Designing a nanobody against a phage head closure protein

The target is a phage head closure protein from Clostridiaceae, and the sequence used here may represent just one domain of it. The binder is a nanobody, a single antibody domain of 112 residues.

Target sequence: MGIRLDKIIKIQKHSVEQNENNFETEKWIDFKKFFASINNLYGREFWEAKSQHSEKTINFTIRYSKSLYDELKNKEGTKKYRIAWDNRTFDISFVDNIKYENKWINIKAIER

Starting nanobody sequence: EVQLVESGGGLVQAGGSLRLSCVASGITISDHIMAWYRQPPGNERDWVATIAPDLIMYADSVKGRFTVSRDNAKNTLYLQMNSLEPEDTATYYCWDNRYRIWGQGTLVTVSS

Co-folded model of the target and the binder:
């Protein structure tokens, strides 16, 4: 039956700006929206995450986007971006190009 | 009874155009996340496009050639397919996210 894209998520980008008083202001700017499938970890992965105190890990599956994937694969890319969904925010921990096929990517993220 | 019924498929030469329709009955689709998928002969069903009131996304292989739209007065989802190529040959399915239902599919054959 394939992956069903049934939720809308926002990818937000971390931005640091300097105001007129030379103070740095940090904010999260909307970068792009995606349709996503959202799943919790199950089975062995869930138990391993729980033992490492990461049981809040959520898997977001989206259709491959070269521009997004290139941004996230950057050495510090997962720190520059987060996911917003349902008035909740998630810090990205890992990005996987499924089978390197450039069709689906999994984004593992932890709710903050 | 809730149904999605696709129509508009057929045989078309490469470079031609077709418009597929997906008529919904028993439900109102105006604010639903809905999608088109296609299943090429001998292959798995693959994503084509998804539409919501404030977001439309397309698979890379169809961007610029296919347009999804919705006519709320006719309770109908459309897929306009232009510049058709032989690799677009597939059975095309309409899908409604809210009710998680598929249409029966309509066959599109693109000949060279």
């Amino acid at each position: 039956m394939g992956i069903r894209l049934d939720k809308i998520i926002k990818i937000q980008k971390h931005s640091v700006e300097q105001n007129e008083n030379n103070f740095e202001t940090e904010k999260w700017i909307d970068f792009k929206k995606f349709f996503a499938s959202i799943n919790n970890l199950y089975g062995r992965e869930f138990w391993e995450a729980k033992s490492q105190h990461s049981e809040k890990t959520i898997n977001f599956t989206i259709r491959y986007s070269k521009s997004l994937y290139d941004e996230l694969k950057n050495k510090e890319g997962t720190k520059k971006y987060r996911i917003a969904w349902d008035n909740r925010t998630f810090d990205i921990s890992f990005v996987d190009n499924i089978k390197y096929e450039n069709k689906w990517i999994n984004i593992k993220a932890i709710e903050r | 009874e809730v149904q999605l019924v696709e129509s508009g498929g057929g045989l078309v030469q490469a470079g031609g155009s077709l418009r597929l329709s997906c008529v919904a009955s028993g439900i109102t689709i105006s604010d639903h996340i809905m999608a088109w998928y296609r299943q090429p002969p001998g292959n798995e069903r693959d994503w084509v496009a998804t539409i919501a009131p404030d977001l439309i996304m397309y698979a890379d292989s169809v961007k610029g050639r296919f347009t999804v739209s919705r006519d709320n007065a006719k309770n109908t989802l459309y897929l306009q397919m232009n510049s058709l190529e032989p690799e677009d040959t597939a059975t095309y399915y309409c899908w409604d996210n809210r009710y998680r239902i598929w249409g029966q599919g309509t066959l599109v054959t693109v000949s060279s």

The site takes in the target's N-terminal loop, Met1 to Leu5, and the strand that continues through Asp6, Lys7 and Ile8. Another strand supplies Lys33, Phe34 and Phe35, and Arg63, Tyr64, Lys103 and Trp104 complete the surface. The nanobody meets it with its three binding loops, CDR1 to CDR3, and part of its framework. Residues are numbered sequentially along each chain, not by an antibody scheme.

All structures and binding effects described here are computed predictions, not measurements. Each variant is built on, and compared with, the parent sequence, meaning the best design up to that point.

Variant 1. The binder's Ile33 in CDR1 packs against the target's Ile8 and Phe35, and its Thr50 in CDR2 also rests on Phe35. The mutations are Ile33 to Asn and Thr50 to Ser. Predicted binding is essentially unchanged, and the parent sequence stays. Both new side chains still reach Phe35, although Asn33 no longer meets Ile8. That contact may be dispensable, or the effects of the mutations may cancel.

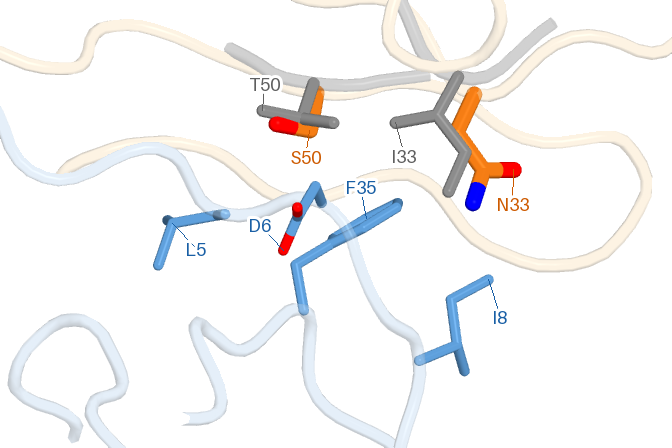
Ile33 to Asn and Thr50 to Ser beside target Leu5, Asp6, Ile8 and Phe35, with old side chains in gray, new ones in orange and target residues in blue. In every panel, a dashed line is a polar contact in that particular model; the text follows the consensus of the predictions, so the two can differ.

Variant 2. Ile51 to Trp alters a CDR2 residue that only grazes the target's Phe35. Computed binding goes down sharply, and the mutation is dropped. No reliable complex emerges, so there are no new contacts to read. Since Ile51 offers the target so little, one possibility is that the bulky indole disturbs the shape of CDR2 itself.

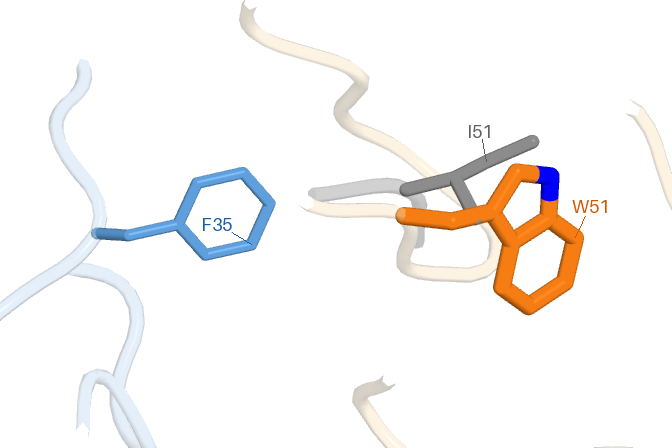
Ile51 to Trp, shown with target Phe35.

Variant 3. The binder's Ala52, also in CDR2, lies against the target's Phe35. Changing Ala52 to Val is predicted to impair binding severely, so alanine stays. The variant cannot be placed on the target with confidence. Valine adds two methyl groups close to the backbone, and there is probably no room for them against the aromatic ring.

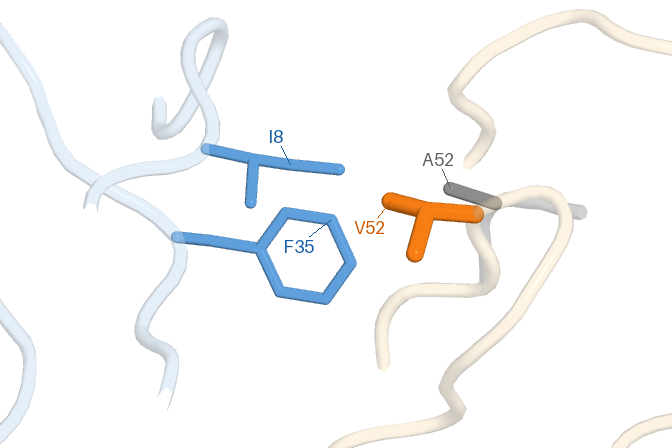
Ala52 to Val, overlaid on the parent's pose, with target Ile8 and Phe35.

Variant 4. Ile51 to Phe is paired with Leu55 to Trp. While Ile51 is peripheral, Leu55 in CDR2 nestles among the target's Ile8, Lys33 and Phe35. Predicted binding is greatly reduced, and neither mutation is kept. The binding arrangement becomes uncertain. Both replacements introduce large rings, and crowding by either or both could be responsible.

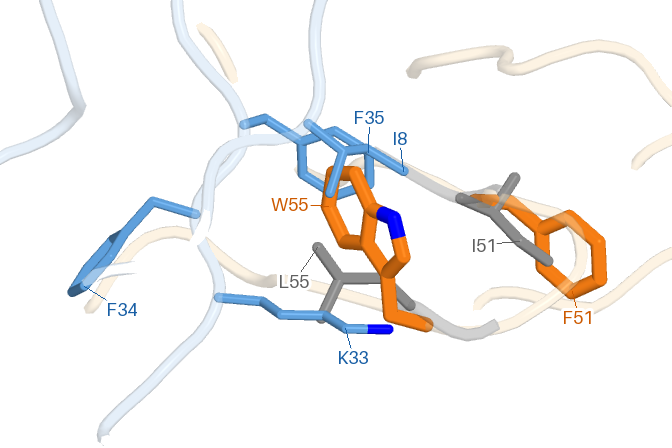
Leu55 to Trp and Ile51 to Phe, overlaid on the parent's pose, with target Ile8, Lys33, Phe34 and Phe35.

Variant 5. The mutations are Thr50 to Ile, next to the target's Phe35, and Arg100 to Gly in CDR3. Arg100 forms a salt bridge with the target's Asp6 but also sits near the like charges of Arg4 and Lys7. Computed binding stays about level, and the parent sequence is retained. Ile50 now touches Leu5 as well as Phe35, while Gly100 hardly reaches Arg4. The salt bridge is gone, as are hydrogen bonds from the binder's Tyr37 and Asn97 to the backbone of target Ile3 and Asp6, respectively. Extra packing and reduced repulsion may offset those losses.

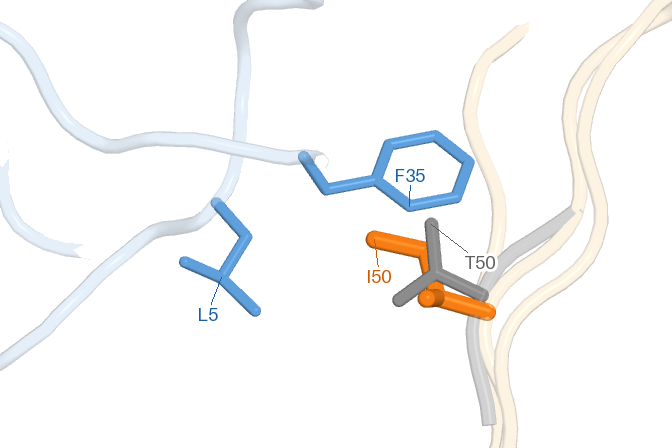
Thr50 to Ile, shown with target Leu5 and Phe35.

Variant 6. Leu55 to Ile changes the residue lying against the target's Ile8, Lys33 and Phe35. With it comes Asn97 to Glu, at a CDR3 residue that packs on the target's Asp6 and hydrogen bonds to its backbone. Together they are predicted to impair binding heavily and are discarded. No dependable structure results. Glutamate would bring negative charge up to Asp6, and isoleucine branches nearer the backbone than leucine does, so either could be at fault.

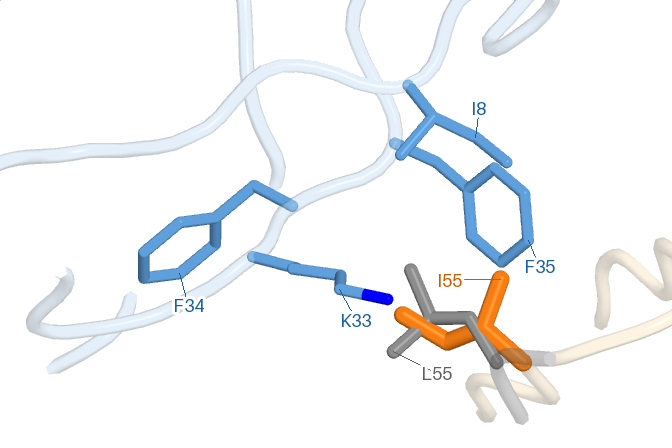
Leu55 to Ile, shown with target Ile8, Lys33, Phe34 and Phe35.

Variant 7. Ile33 to Val shortens the CDR1 side chain touching the target's Ile8 and Phe35, and Asp54 to Ile replaces a CDR2 residue that forms a salt bridge with the target's Lys33. Predicted binding is strongly reduced, leaving the parent sequence in place. The modelled complex is too uncertain to interpret. Exchanging a carboxylate beside a lysine for a branched hydrocarbon is the more drastic change, but this pair alone cannot settle the cause.

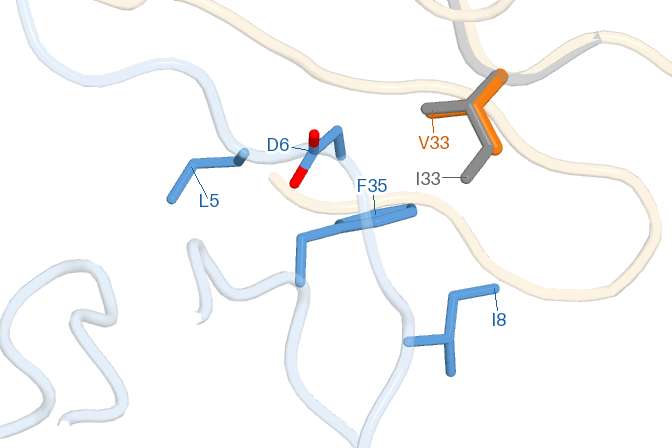
Ile33 to Val, overlaid on the parent's pose, with target Leu5, Asp6, Ile8 and Phe35.

Variant 8. Leu55 to Ala, made alone, trims the side chain that contacts the target's Ile8, Lys33 and Phe35. Computed binding goes down steeply, and leucine is retained. There is no trustworthy pose for the variant. A methyl group presumably cannot span this patch, which suggests that leucine's packing is an anchor of the interface.

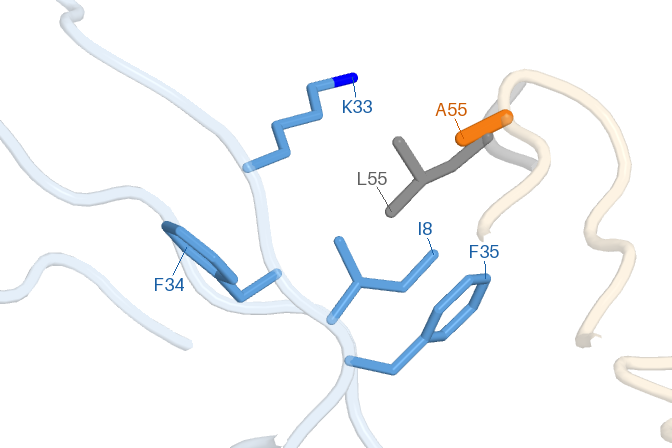
Leu55 to Ala, shown with target Ile8, Lys33, Phe34 and Phe35.

Variant 9. Thr50 to Gly removes a side chain that rests on the target's Phe35. Predicted binding is improved, and this variant becomes the parent sequence. Gly50 makes only marginal contact with Phe35, so new packing at this position does not explain the gain. Glycine may let the neighboring residues settle more comfortably. Simple crowding is a less convincing account, since the larger isoleucine was tolerated in variant 5, albeit alongside another mutation.

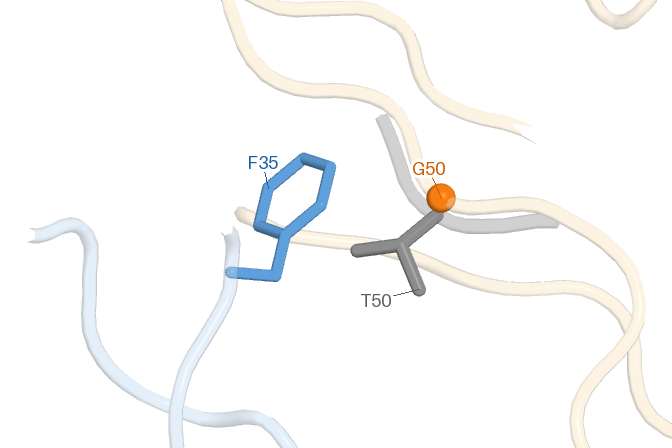
Thr50 to Gly, shown with target Phe35.

Variant 10. Asp54 to Gly and Leu55 to Glu alter adjacent CDR2 residues. In the current parent, Asp54 pairs with the target's Lys33, and Leu55 contacts Ile8, Lys33, Phe34 and Phe35. The combination is predicted to impair binding greatly and is not carried forward. It yields no credible complex. Placing a charge on a largely nonpolar patch is likely costly, though removing the aspartate and loosening the loop may also contribute.

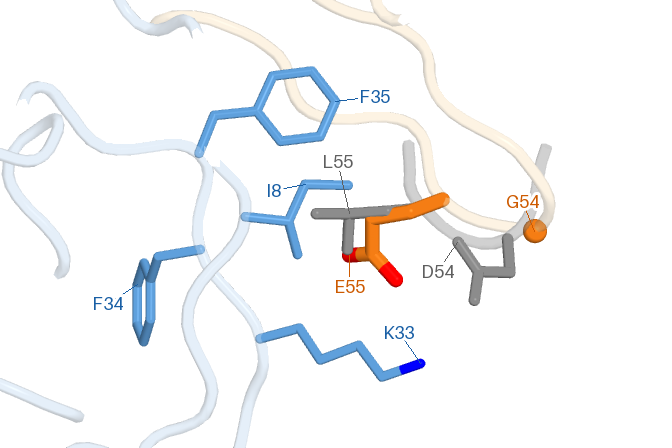
Leu55 to Glu and Asp54 to Gly, shown with target Ile8, Lys33, Phe34 and Phe35.

Variant 11. Ile51 to His returns to the binder position that just brushes the target's Phe35. Computed binding goes up, and His51 joins Gly50 in the parent sequence. The histidine itself is still scarcely in contact. Elsewhere, the binder's Tyr37 gains a hydrogen bond to the backbone of target Leu5, and its Trp95 begins to pack on Leu5. The benefit thus seems indirect, perhaps a small shift in how the nanobody sits. Histidine is smaller and more polar than tryptophan or phenylalanine, which may be why it is accommodated.

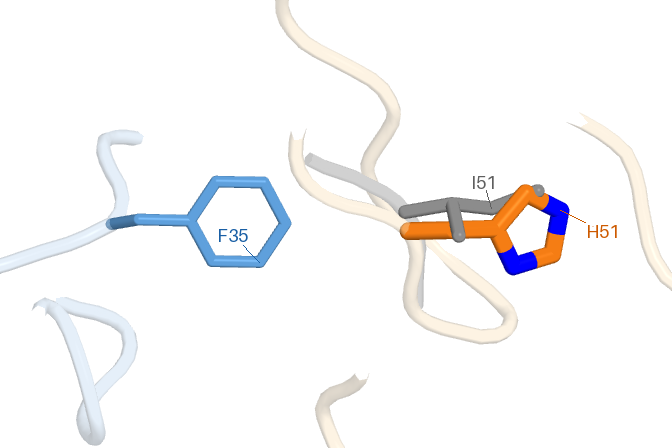
Ile51 to His, shown with target Phe35.

Variant 12. Asp54 to Glu lengthens the binder's partner for target Lys33, and Trp95 to Asp replaces a CDR3 ring lying across the target's Arg4, Leu5 and Asp6. The pair is predicted to improve binding, and both mutations enter the parent sequence. Asp95 forms a salt bridge with Arg4, while Glu54 gives up the bridge to Lys33 and packs on Ile8. The binder's Tyr37 and Arg100 also come to rest against Arg4. Tyr37 loses its hydrogen bond to target Ile3, and the binder's Trp47 parts from target Trp104. Matching the charge of Arg4 is a plausible reason for the gain, but neither mutation is tested alone.

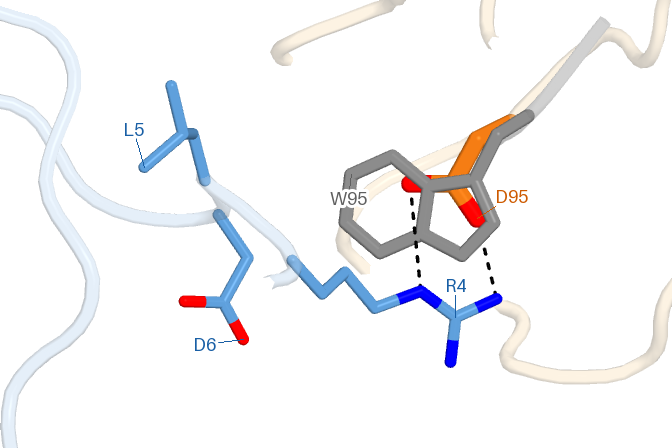
Trp95 to Asp, shown with target Arg4, Leu5 and Asp6.

Variant 13. Ile33 to Val is now made by itself, in a parent where Ile33 touches the target's Lys7, Ile8 and Phe35. Predicted binding is about the same, so isoleucine stays. Val33 keeps Ile8 and Phe35 and trades Lys7 for Asp6, apparently an even exchange. This points toward Asp54 to Ile as the trouble in variant 7, although the parent has changed since then.

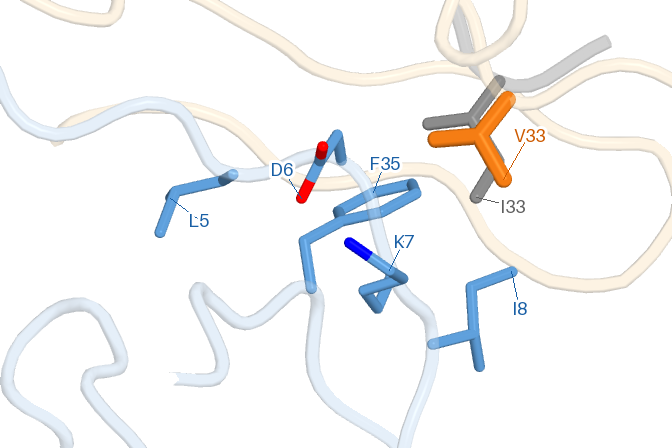
Ile33 to Val, shown with target Leu5, Asp6, Lys7, Ile8 and Phe35.

Variant 14. The binder's Asn97 packs on the target's Asp6 and hydrogen bonds to its backbone. With Asn97 to Thr, computed binding goes down, and the mutation is set aside. Thr97 touches Arg4 and Asp6 but lacks the hydrogen bond. The binder's Tyr37 leaves Arg4 and switches its backbone partner from Leu5 to Ile3, while Trp47 regains target Trp104. Asparagine's amide probably has the reach and geometry to hold this stretch of the target in place.

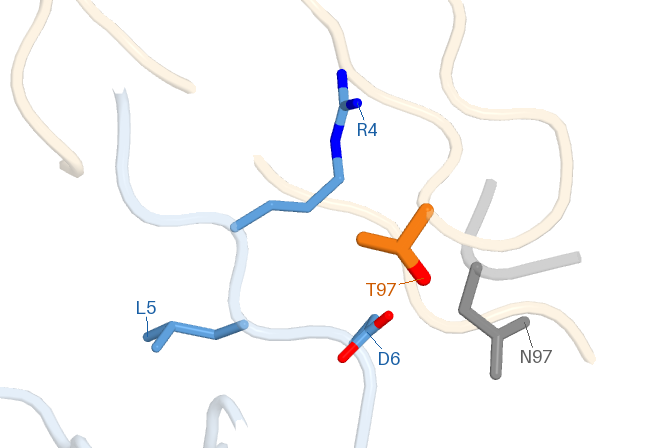
Asn97 to Thr, shown with target Arg4, Leu5 and Asp6.

Variant 15. Leu55 to Tyr puts a ring where leucine contacts the target's Ile8, Lys33, Phe34 and Phe35. Predicted binding is reduced, and the parent sequence stands. Tyr55 still packs on the last three and adds a hydrogen bond to the backbone of Lys33, but both it and the binder's Glu54 lose touch with Ile8. The new bond seems not to repay the poorer nonpolar fit.

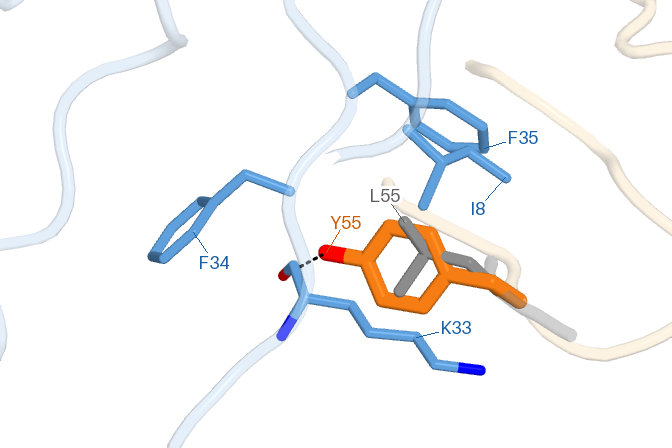
Leu55 to Tyr, shown with target Ile8, Lys33, Phe34 and Phe35.

Variant 16. Ile33 to Tyr enlarges the CDR1 residue that meets the target's Lys7, Ile8 and Phe35. This is predicted to impair binding and is not adopted. Tyr33 hydrogen bonds to the backbone of Leu5 and packs on Leu5, Asp6 and Phe35, leaving Lys7 and Ile8. The binder's Glu44, Trp47 and Glu54 pick up target Gly2, Phe35 and Lys33, respectively. However, Leu55 loses Ile8, and Arg100 loses its packing on Arg4 and its salt bridge to Asp6. The ring appears to push the interface into a less favorable arrangement.

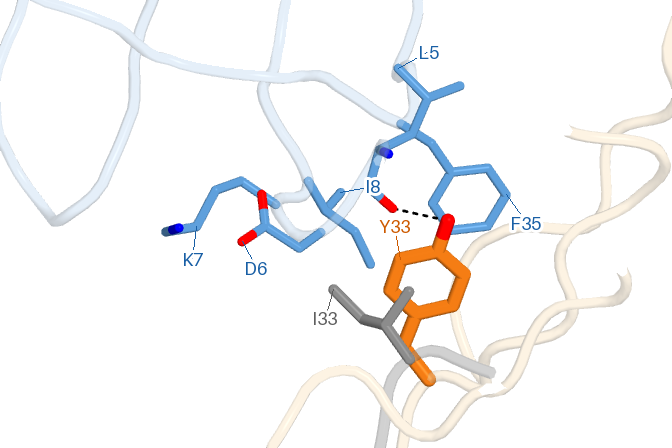
Ile33 to Tyr, shown with target Leu5, Asp6, Lys7, Ile8 and Phe35.

The best design overall is variant 12, which carries Thr50 to Gly, Ile51 to His, Asp54 to Glu and Trp95 to Asp. Its interface is modelled with confidence, and its predicted binding is greatly improved over the starting nanobody.

Final nanobody sequence: EVQLVESGGGLVQAGGSLRLSCVASGITISDHIMAWYRQPPGNERDWVAGHAPELIMYADSVKGRFTVSRDNAKNTLYLQMNSLEPEDTATYYCDDNRYRIWGQGTLVTVSS

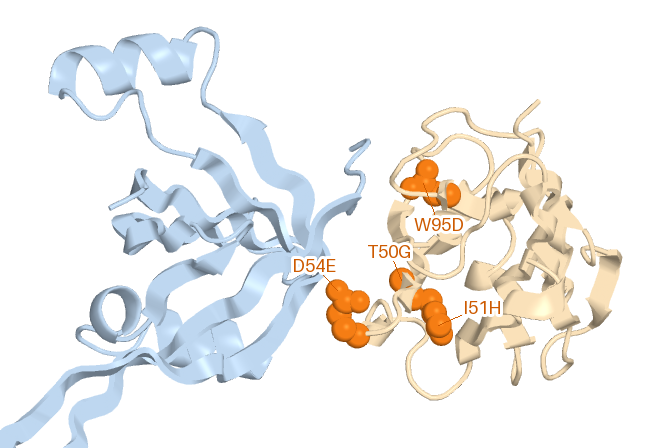
The whole final complex, with the target in pale blue, the binder in pale orange and the side chains that differ from the start as orange spheres.

On the patch formed by the target's Ile8, Lys33, Phe34 and Phe35, the predictions favor closely fitted nonpolar side chains. The binder needs leucine at 55, where both alanine and tyrosine fall short, a small alanine at 52, and a modest residue such as isoleucine or valine at 33. Met57 adds packing on both phenylalanines. Glycine at 50 and histidine at 51 are preferred even though they hardly meet the target.

Along the target's N-terminal stretch, the predictions favor complementary charges and backbone hydrogen bonds. The binder's Asp95 pairs with Arg4, Arg100 pairs with Asp6, and Asn97 bonds to the Asp6 backbone. The support for Asp95, like that for Glu54, comes only from their joint introduction. Framework residues, never mutated here, complete the interface: Tyr37 and Glu44 bond to the backbone of target Leu5 and Met1, respectively, Asp46 pairs with Arg63 and Lys103, and Trp47 packs on Leu5 and Arg63.

The predictions argue against added bulk at binder position 52, tryptophan at 51, tyrosine at 33, replacing Leu55 or Asn97, and probably giving up the acidic residue at 54. They also caution against gaining a hydrogen bond at the expense of packing on the target's Ile8.